# Antibody replacements against a Micromonospora VHL beta domain protein

The target is the von Hippel-Lindau disease tumour suppressor beta domain-containing protein from Micromonospora.

Target sequence: MRSTGGGRSTYVDFVNARRERVVVYWLDWDGRRRQYRTLGPGESYRQQTYVGHPWVVTNDRGWALACFQPEPETRRAVVR

Starting Fv, numbered sequentially along each chain: VH: QVQLQESGPGLVKPSQTLSLTCSFSGFSDPIDVHIMGWIRQPSGKGLEWLAYIYYDDSTRYNPSLKSRLTISKDTSKNQVSLKITSVTAADTAVYFCARVNHLVLDYWGQGTLVTVSS VL: DIQMTQSTSSLSASVGDRVTITCRASQRISYGFAWYQQKPGKAVKLLIYYTSRLQSGVPSRFSGSGSGTDYTLTISSLQQEDFATYFCQQVYDYPYTFGQGTKLEIK

Backbone model:
């Protein structure tokens, strides 16, 4: 998966519902992981992004836990 | 609202270590969840990217300076610091800290001048 | 390293003019590209990121375009406050290099 141009601005509310730290990555226009931030257990934050810009959330070992695609409406992206 | 303020020694002698601090406020989240960077500008010259520090304290350095640079953060003080060892006159510049968002520097401090002179 | 070249170091223009500032990359950089504005005594200001996306709070007279190696910043109707130095930057590949700057001066 990779980011595409022309998508509208939107938000994703990332929520770490796991008991361990997770790492939030944006997948760039070539599909490369770009680290944006970490979330400790129970933490959340709002990320500004664009429709067509996929995100991957991993554990501390880099294992993908979930992939999220932003929608025109603000959505919660819960990692369980 | 994000606000960034650099602090530095003003004058440093050659071969010494240059230490810079960036204080910030207005963040909705702790500093340890932000990507922060340092950029410099020698007098009358262009901008040079120096270093980023990421959420997990991982770092990226400009390869031309990598052996002399150390970027760090102190969450308890809301500060990011940069050290440059073994300075020469070529390190004379205005030094900026900035926040990284969307891979780019979306907020910059005012800059602080550091002069390397004996 | 990806070299960013702003071929024009200084450009003179009048209020109301349409101004175009160019930047060329030594290789393809996709959308990993930004424009900044610098005025003496002020913090550097992000104008454009991802080649063409306008930063919040930047006037709509600023626009960015480009692809591959050739990128432009356009000011559709120059205002008094727009006289400044403009820098491009690539953020596609490490290290994240800047252009040398283009100083926009009053004619």
């Amino acid at each position: 998966m990779r980011s595409t141009g022309g998508g509208r601005s939107t938000y994703v509310d990332f929520v770490n519902a796991r008991r361990e730290r997770v790492v939030v990555y944006w997948l760039d226009w070539d599909g490369r992981r770009r680290q944006y931030r970490t979330l400790g257990p129970g933490e959340s934050y709002r990320q500004q992004t664009y429709v067509g810009h996929p995100w991957v959330v991993t554990n501390d070992r880099g294992w993908a836990l979930a992939c999220f695609q932003p929608e025109p409406e603000t959505r919660r992206a819960v990692v369980r | 609202q994000v606000q960034l303020q650099e602090s530095g020694p003003g004058l440093v002698k050659p071969s010494q270590t240059l230490s810079l601090t960036c204080s910030f406020s207005g963040f909705s989240d702790p500093i340890d969840v932000h990507i922060m960077g340092w950029i410099r500008q020698p007098s009358g010259k262009g901008l040079e990217w120096l270093a980023y520090i990421y959420y997990d304290d991982s770092t990226r350095y400009n390869p031309s300076l990598k052996s002399r640079l150390t970027i760090s953060k102190d969450t308890s003080k809301n500060q990011v610091s940069l050290k440059i060892t073994s300075v020469t006159a070529a390190d004379t510049a205005v030094y900026f800290c900035a926040r990284v968002n969307h891979l780019v520097l979306d907020y910059w401090g005012q800059g602080t001048l550091v002069t390397v002179s004996s | 390293d990806i070299q960013m070249t702003q071929s024009t170091s200084s450009l003179s223009a009048s209020v109301g003019d349409r101004v175009t500032i160019t930047c060329r990359a030594s290789q393809r950089i996709s959308y990993g590209f930004a424009w900044y504005q610098q005025k003496p005594g002020k913090a550097v200001k992000l104008l454009i990121y991802y080649t063409s996306r306008l930063q919040s709070g930047v006037p709509s007279r600023f626009s960015g375009s480009g692809s591959g190696t050739d990128y432009t910043l356009t000011i559709s109707s120059l205002q008094q406050e727009d006289f400044a130095t403009y820098f491009c930057q690539q953020v596609y590949d490490y290290p994240y290099t800047f252009g040398q700057g283009t100083k926009l001066e009053i004619k």

All structures and binding changes here come from computational prediction, not from laboratory measurement.

## The VL tyrosines and the VH loops

Round 1 pairs VH p.His102Thr with VL p.Tyr50Ile. The histidine hydrogen-bonds to target Tyr36 and Gln48; the tyrosine lies against target Trp26, Trp29, Tyr50 and His53 and bonds to Tyr36. The variant scores below the parent. It cannot be placed reliably, so lost ring packing is only a possible cause.

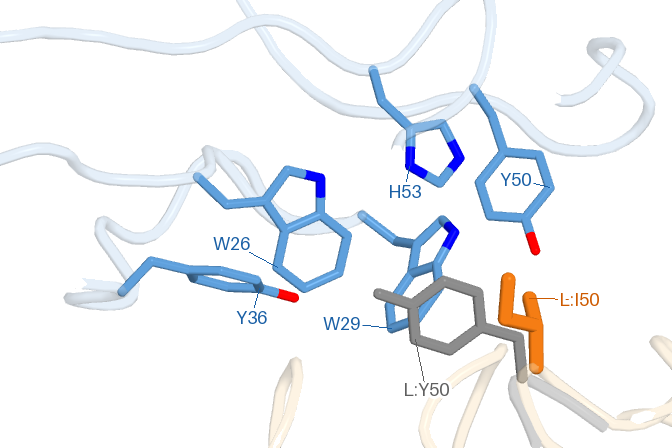
VL p.Tyr50Ile overlaid on the parent's pose near target Trp26, Trp29, Tyr50 and His53, with the old side chain gray, the new one orange and target residues blue. Only one of the repeated predictions is pictured each time, with dashes for its possible hydrogen bonds; the text counts only contacts that most of the models share.

Round 2 tries VL p.Ser30Pro and VL p.Tyr92Phe. The serine grazes target Asp30, while the tyrosine bonds to Asp30, rests on it and Arg32, and makes backbone hydrogen bonds to Arg32 and Arg34. The modelled interface deteriorates. The pose is uncertain, though removing hydroxyls near the target's aspartate may matter.

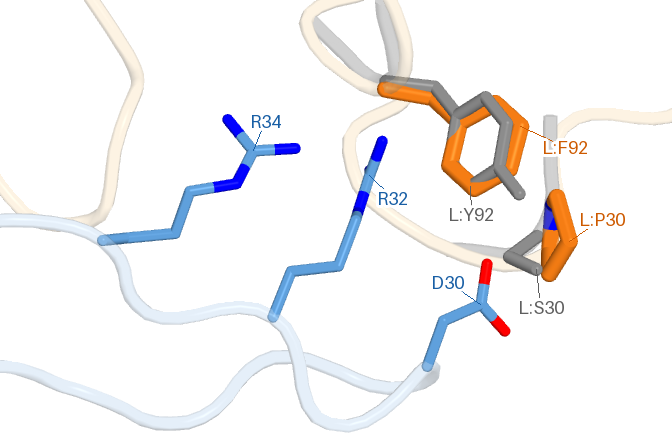
VL p.Tyr92Phe and p.Ser30Pro overlaid on the parent's pose, with target Asp30, Arg32 and Arg34.

Round 3 combines VH p.Val33Leu and VL p.Val91Tyr. The first valine contacts target Arg37, and the second just reaches target Arg34. The pair is predicted to be harmful, and no dependable pose explains why.

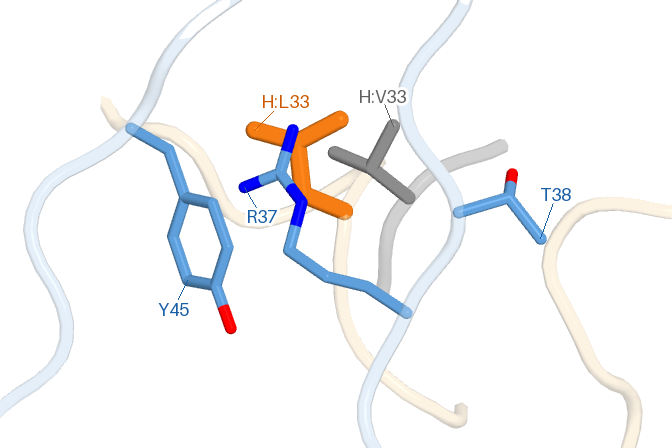
VH p.Val33Leu overlaid on the parent's pose, with target Arg37, Thr38 and Tyr45.

Round 4 brings VH p.Tyr54Asn, VH p.Leu103Glu and VL p.Tyr31Lys. The old residues rest, respectively, on target Gln35, on Trp26 and Arg34, and on Trp29. The variant comes out ahead in the prediction and becomes the parent.

VH Glu103 forms a salt bridge with target Arg34, and VH Asn54 skims target Gln35 and Tyr36. VL Lys31 stays against target Trp29 and bonds to the Thr4 backbone. Elsewhere, VH Asp29 and Val33 lose their hold on target Arg37, and VH Tyr55 leaves target Gln35. The new charge pair may outweigh these losses, but no replacement is tested alone.

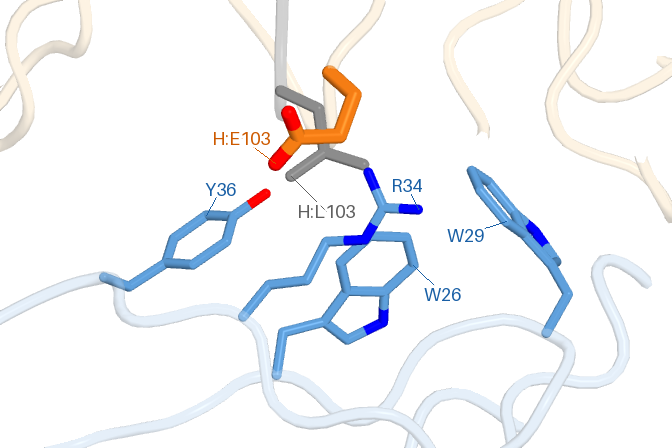
VH p.Leu103Glu with target Trp26, Trp29, Arg34 and Tyr36.

## Around CDR-L2 and CDR-H2

Round 5 tests VH p.Ile35Tyr, VL p.Tyr50Arg and VL p.Arg53Thr. The isoleucine touches target Tyr36, the tyrosine sits against target Trp29, Tyr50 and His53, and the arginine bonds to the backbone of target Gly5 and Gly7. The result scores far below the parent. Its placement is unreliable, but a flexible, charged side chain may suit that aromatic patch poorly.

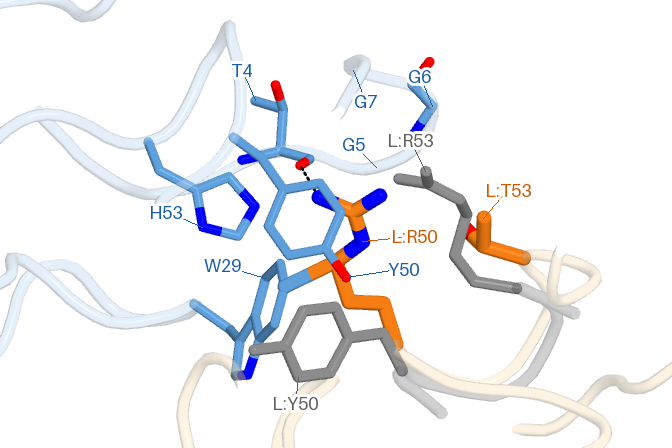
VL p.Tyr50Arg and p.Arg53Thr with target Gly5, Gly7, Trp29, Tyr50 and His53.

Round 6 makes VH p.Asn54Phe, VH p.Tyr55Phe and VL p.Ser30Gly. The asparagine brushes target Gln35 and Tyr36, and the serine brushes target Trp29 and Asp30. The tyrosine leans on target Tyr36 and Arg37 and bonds to Gln47. The set is predicted to diminish binding sharply. Phenylalanine cannot make that bond, but without a trustworthy pose the cause stays open.

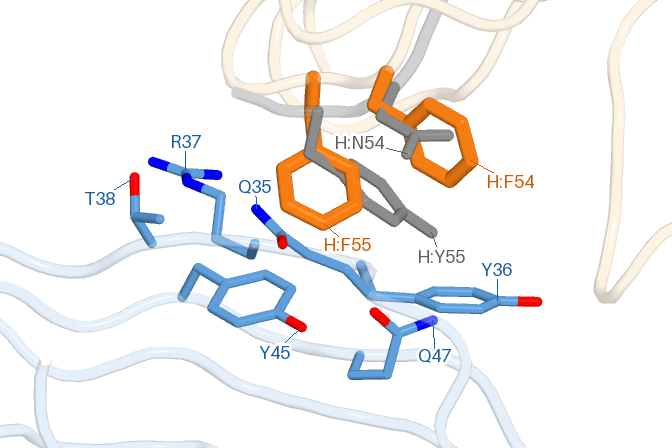
VH p.Tyr55Phe and p.Asn54Phe overlaid on the parent's pose, with target Gln35, Tyr36, Arg37 and Gln47.

Round 7 joins VL p.Ser30Ile, at the edge of target Trp29 and Asp30, with VL p.Tyr50Thr, on the aromatic patch. The modelled interface deteriorates greatly. New contacts cannot be assigned, though threonine is probably too small to cover the ring's surface.

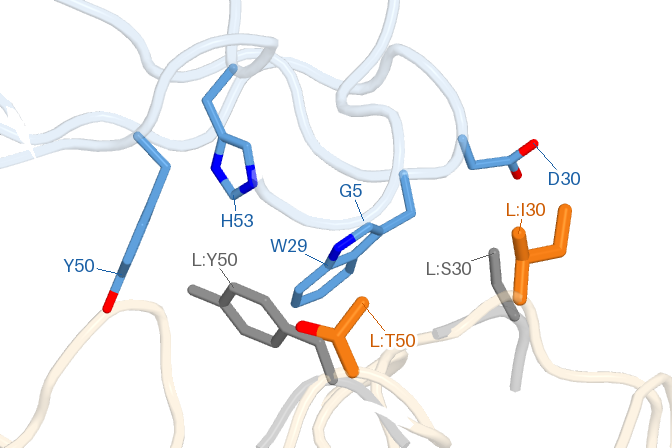
VL p.Tyr50Thr and p.Ser30Ile with target Trp29, Asp30, Tyr50 and His53.

Round 8 introduces VL p.Tyr49Leu, in the framework, and VL p.Tyr50Lys. Both old rings contact target Tyr50. The variant comes out far behind in the prediction. No clear pose emerges; the loss of neighbouring ring contacts is a plausible reason.

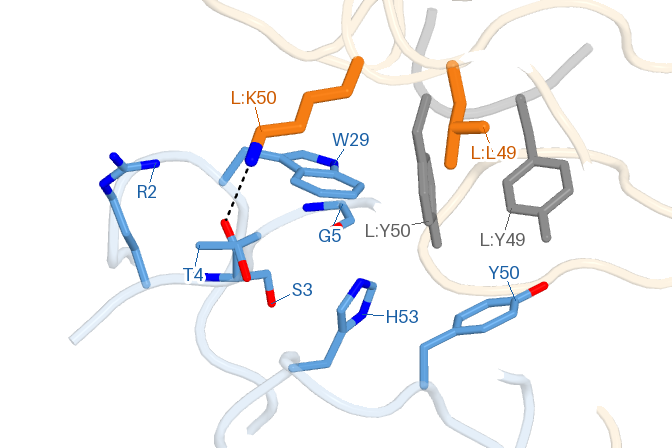
VL p.Tyr50Lys and p.Tyr49Leu with target Trp29, Tyr50 and His53.

## Around CDR-H1 and the target's glycine loop

Round 9 pairs VH p.Val33Trp with VH p.Tyr55Gly. The valine now only grazes target Arg37, while the tyrosine engages target Tyr36, Arg37 and Gln47. The modelled interface improves greatly, and both replacements carry forward.

VH Trp33 lies against target Tyr45 and Arg46, VH Gly55 keeps faint contact with target Tyr36 and Arg37, and VH Asp32 gains a backbone hydrogen bond to target Arg37. The broad indole likely suits the ring and long arginine on this strand, while glycine may leave room for the loops to settle.

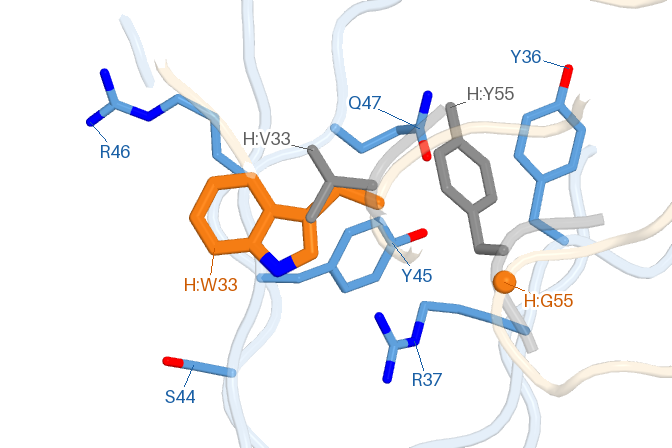
VH p.Tyr55Gly and p.Val33Trp with target Tyr36, Arg37, Tyr45 and Arg46.

Round 10 tries VH p.Asp29Leu and VL p.Arg53Met. The aspartate has no consistent partner, and the arginine touches target Gly6 and bonds to the Gly5 and Gly6 backbone. The pair is predicted to boost binding and enters the parent.

VH Leu29 meets target Tyr11 and Arg46, VL Met53 stays on target Gly6 without the hydrogen bonds, and VL Ser30 gains a bond to target Asp30. Extra nonpolar contact near VH Trp33 may account for the gain.

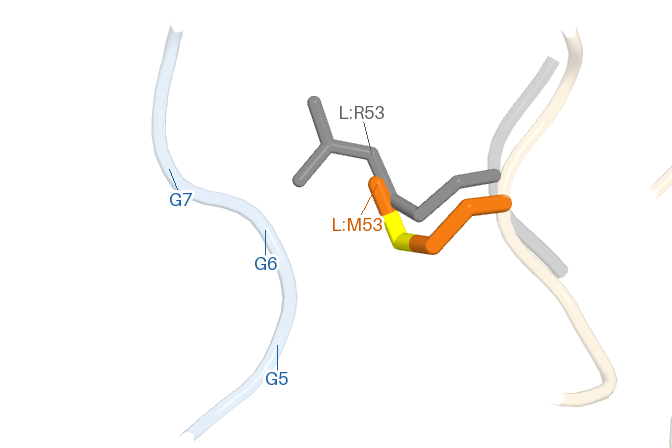
VL p.Arg53Met with target Gly5, Gly6 and Gly7.

## CDR-L3 and the VH contacts along the strands

Round 11 combines VH p.Gly55Ala, VH p.Asp56Gln and VL p.Tyr92Asn. The glycine skims target Tyr36 and Arg37, the aspartate contacts target Arg37 and bonds to Thr38, and the tyrosine holds target Asp30, Arg32 and Arg34. The variant scores far below the parent. Its pose is doubtful, but two hydrogen-bonding sites may be disturbed at once.

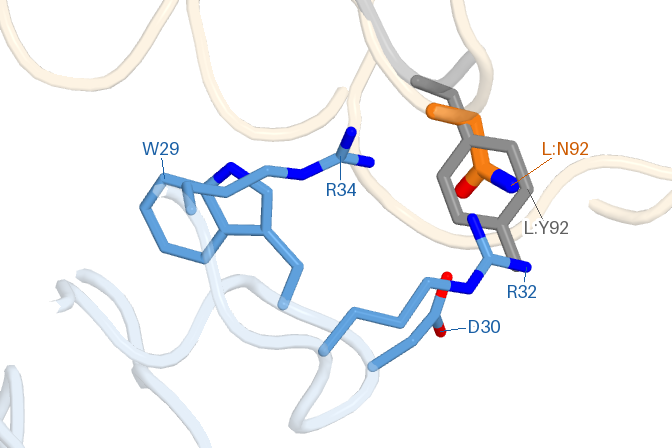
VL p.Tyr92Asn with target Trp29, Asp30, Arg32 and Arg34.

Round 12 tests VH p.Trp33Gln and VL p.Tyr92Trp. The old tryptophan covers target Tyr45 and Arg46, and the tyrosine bonds to target Asp30, Arg32 and Arg34. The combination is predicted to be very harmful.

VH Gln33 reaches only target Tyr45. VL Trp92 keeps the backbone bonds and touches target Asp30, but loses the bond to it and the packing on Arg32. Despite some new contacts elsewhere, the salt bridges from VH Glu103 to target Arg34 and VL Arg28 to target Asp30 vanish, suggesting a wider shift.

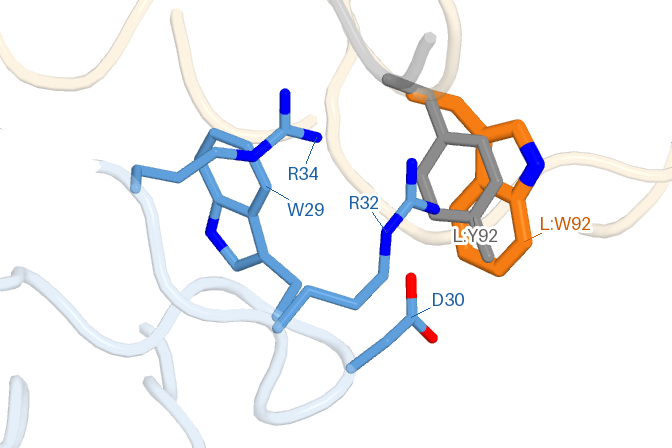
VL p.Tyr92Trp with target Trp29, Asp30, Arg32 and Arg34.

Round 13 makes VH p.Trp33Asp and VH p.His102Glu. The tryptophan rests on target Tyr45 and Arg46; the histidine sits among target Trp26, Thr49, Tyr50 and Trp55, bonding to Tyr36 and Thr49. The modelled interface deteriorates severely.

VH Asp33 gains a salt bridge to target Arg37 but leaves Arg46. VH Glu102 bonds to target Thr49 and His53 but loses Trp55 and the backbone bond to Tyr36. The new polar contacts probably cannot repay the lost packing and the cost of burying a charge among rings.

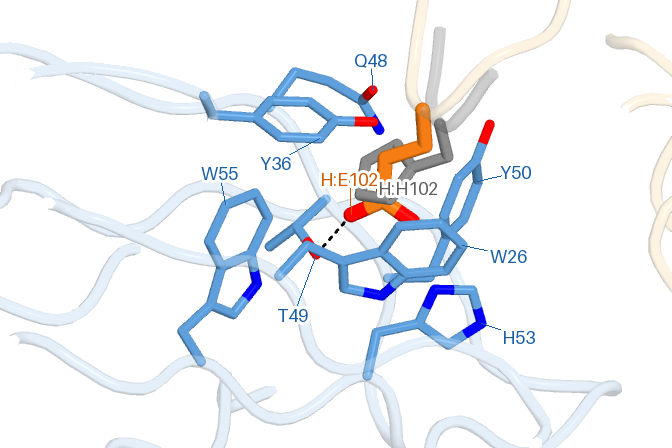
VH p.His102Glu with target Trp26, Tyr36, Thr49, Tyr50, His53 and Trp55.

Round 14 brings VH p.Gly55His, VL p.Tyr50Ser and VL p.Tyr92Phe. The glycine brushes target Tyr36 and Arg37, VL Tyr50 contacts target Trp29 and His53, and VL Tyr92 holds target Asp30, Arg32 and Arg34. The variant comes out far behind in the prediction.

VH His55 adds a bond to the target Tyr36 backbone, but VH Asn54, Asp56 and Glu103 lose packing. VL Ser50 hardly reaches target Trp29, and VL Phe92 retains only its backbone bond to target Arg32. Crowding in CDR-H2 and thinner VL contacts may both contribute.

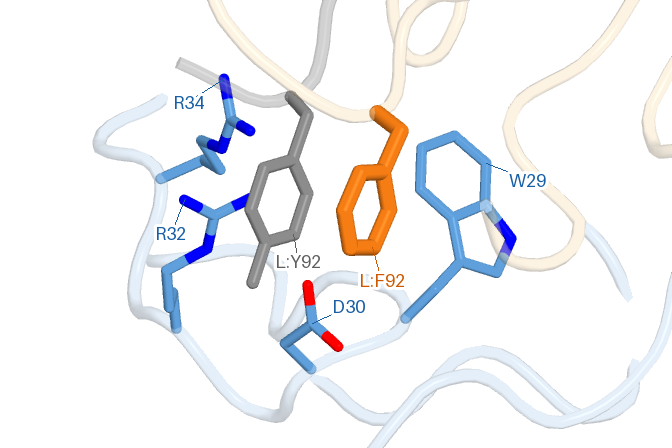
VL p.Tyr92Phe with target Trp29, Asp30, Arg32 and Arg34.

Round 15 pairs VH p.Trp33Thr, on target Tyr45 and Arg46, with VH p.Ile35Lys, on target Tyr36. It scores below the parent. VH Lys35 keeps its contact and bonds to the target Gln35 backbone, and further polar contacts appear elsewhere. However, VH Thr33 reaches only target Tyr45 and VH Asn54 leaves target Tyr36, so lost packing again seems to outweigh added bonds.

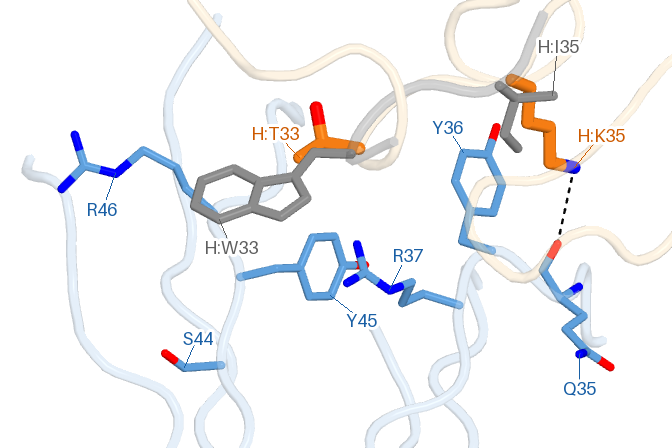
VH p.Trp33Thr and p.Ile35Lys with target Gln35, Tyr36, Tyr45 and Arg46.

## The whole interface

The best design comes from round 10 and scores far above the start, with a confidently predicted interface. It carries VH p.Asp29Leu, p.Val33Trp, p.Tyr54Asn, p.Tyr55Gly and p.Leu103Glu, plus VL p.Tyr31Lys and p.Arg53Met.

Final sequence: VH: QVQLQESGPGLVKPSQTLSLTCSFSGFSLPIDWHIMGWIRQPSGKGLEWLAYINGDDSTRYNPSLKSRLTISKDTSKNQVSLKITSVTAADTAVYFCARVNHEVLDYWGQGTLVTVSS VL: DIQMTQSTSSLSASVGDRVTITCRASQRISKGFAWYQQKPGKAVKLLIYYTSMLQSGVPSRFSGSGSGTDYTLTISSLQQEDFATYFCQQVYDYPYTFGQGTKLEIK

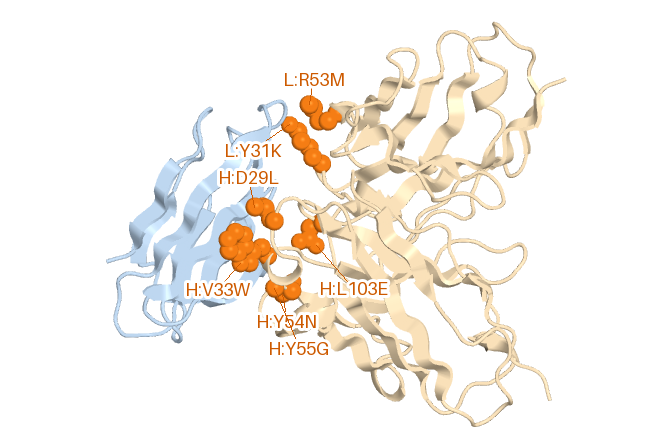
The final complex, with the target pale blue, the binder pale orange and side chains that differ from the start as orange spheres.

Because replacements always come in groups, preferences at single positions are inferences. The predictions favor rings against the target's aromatic surfaces: VH Trp33 on target Tyr45 and Arg46, VH His102 among target Trp26, Tyr50 and Trp55, and VL Tyr49 and Tyr50 across target Tyr50, Trp29 and His53. Nonpolar VH Leu29 and Ile35 extend this packing, and glycine is preferred at VH 55.

They also favor matched polar partners: VH Glu103 and VL Asp93 for target Arg34 and Arg32, respectively, VH Asp56 for target Thr38, and VL Arg28, Ser30 and Tyr92 for target Asp30. They argue against removing the VL Tyr50 ring, losing the VL Tyr92 hydroxyl, enlarging VH Gly55, or trading VH Trp33 and His102 for small polar or acidic side chains, even when new hydrogen bonds or salt bridges form.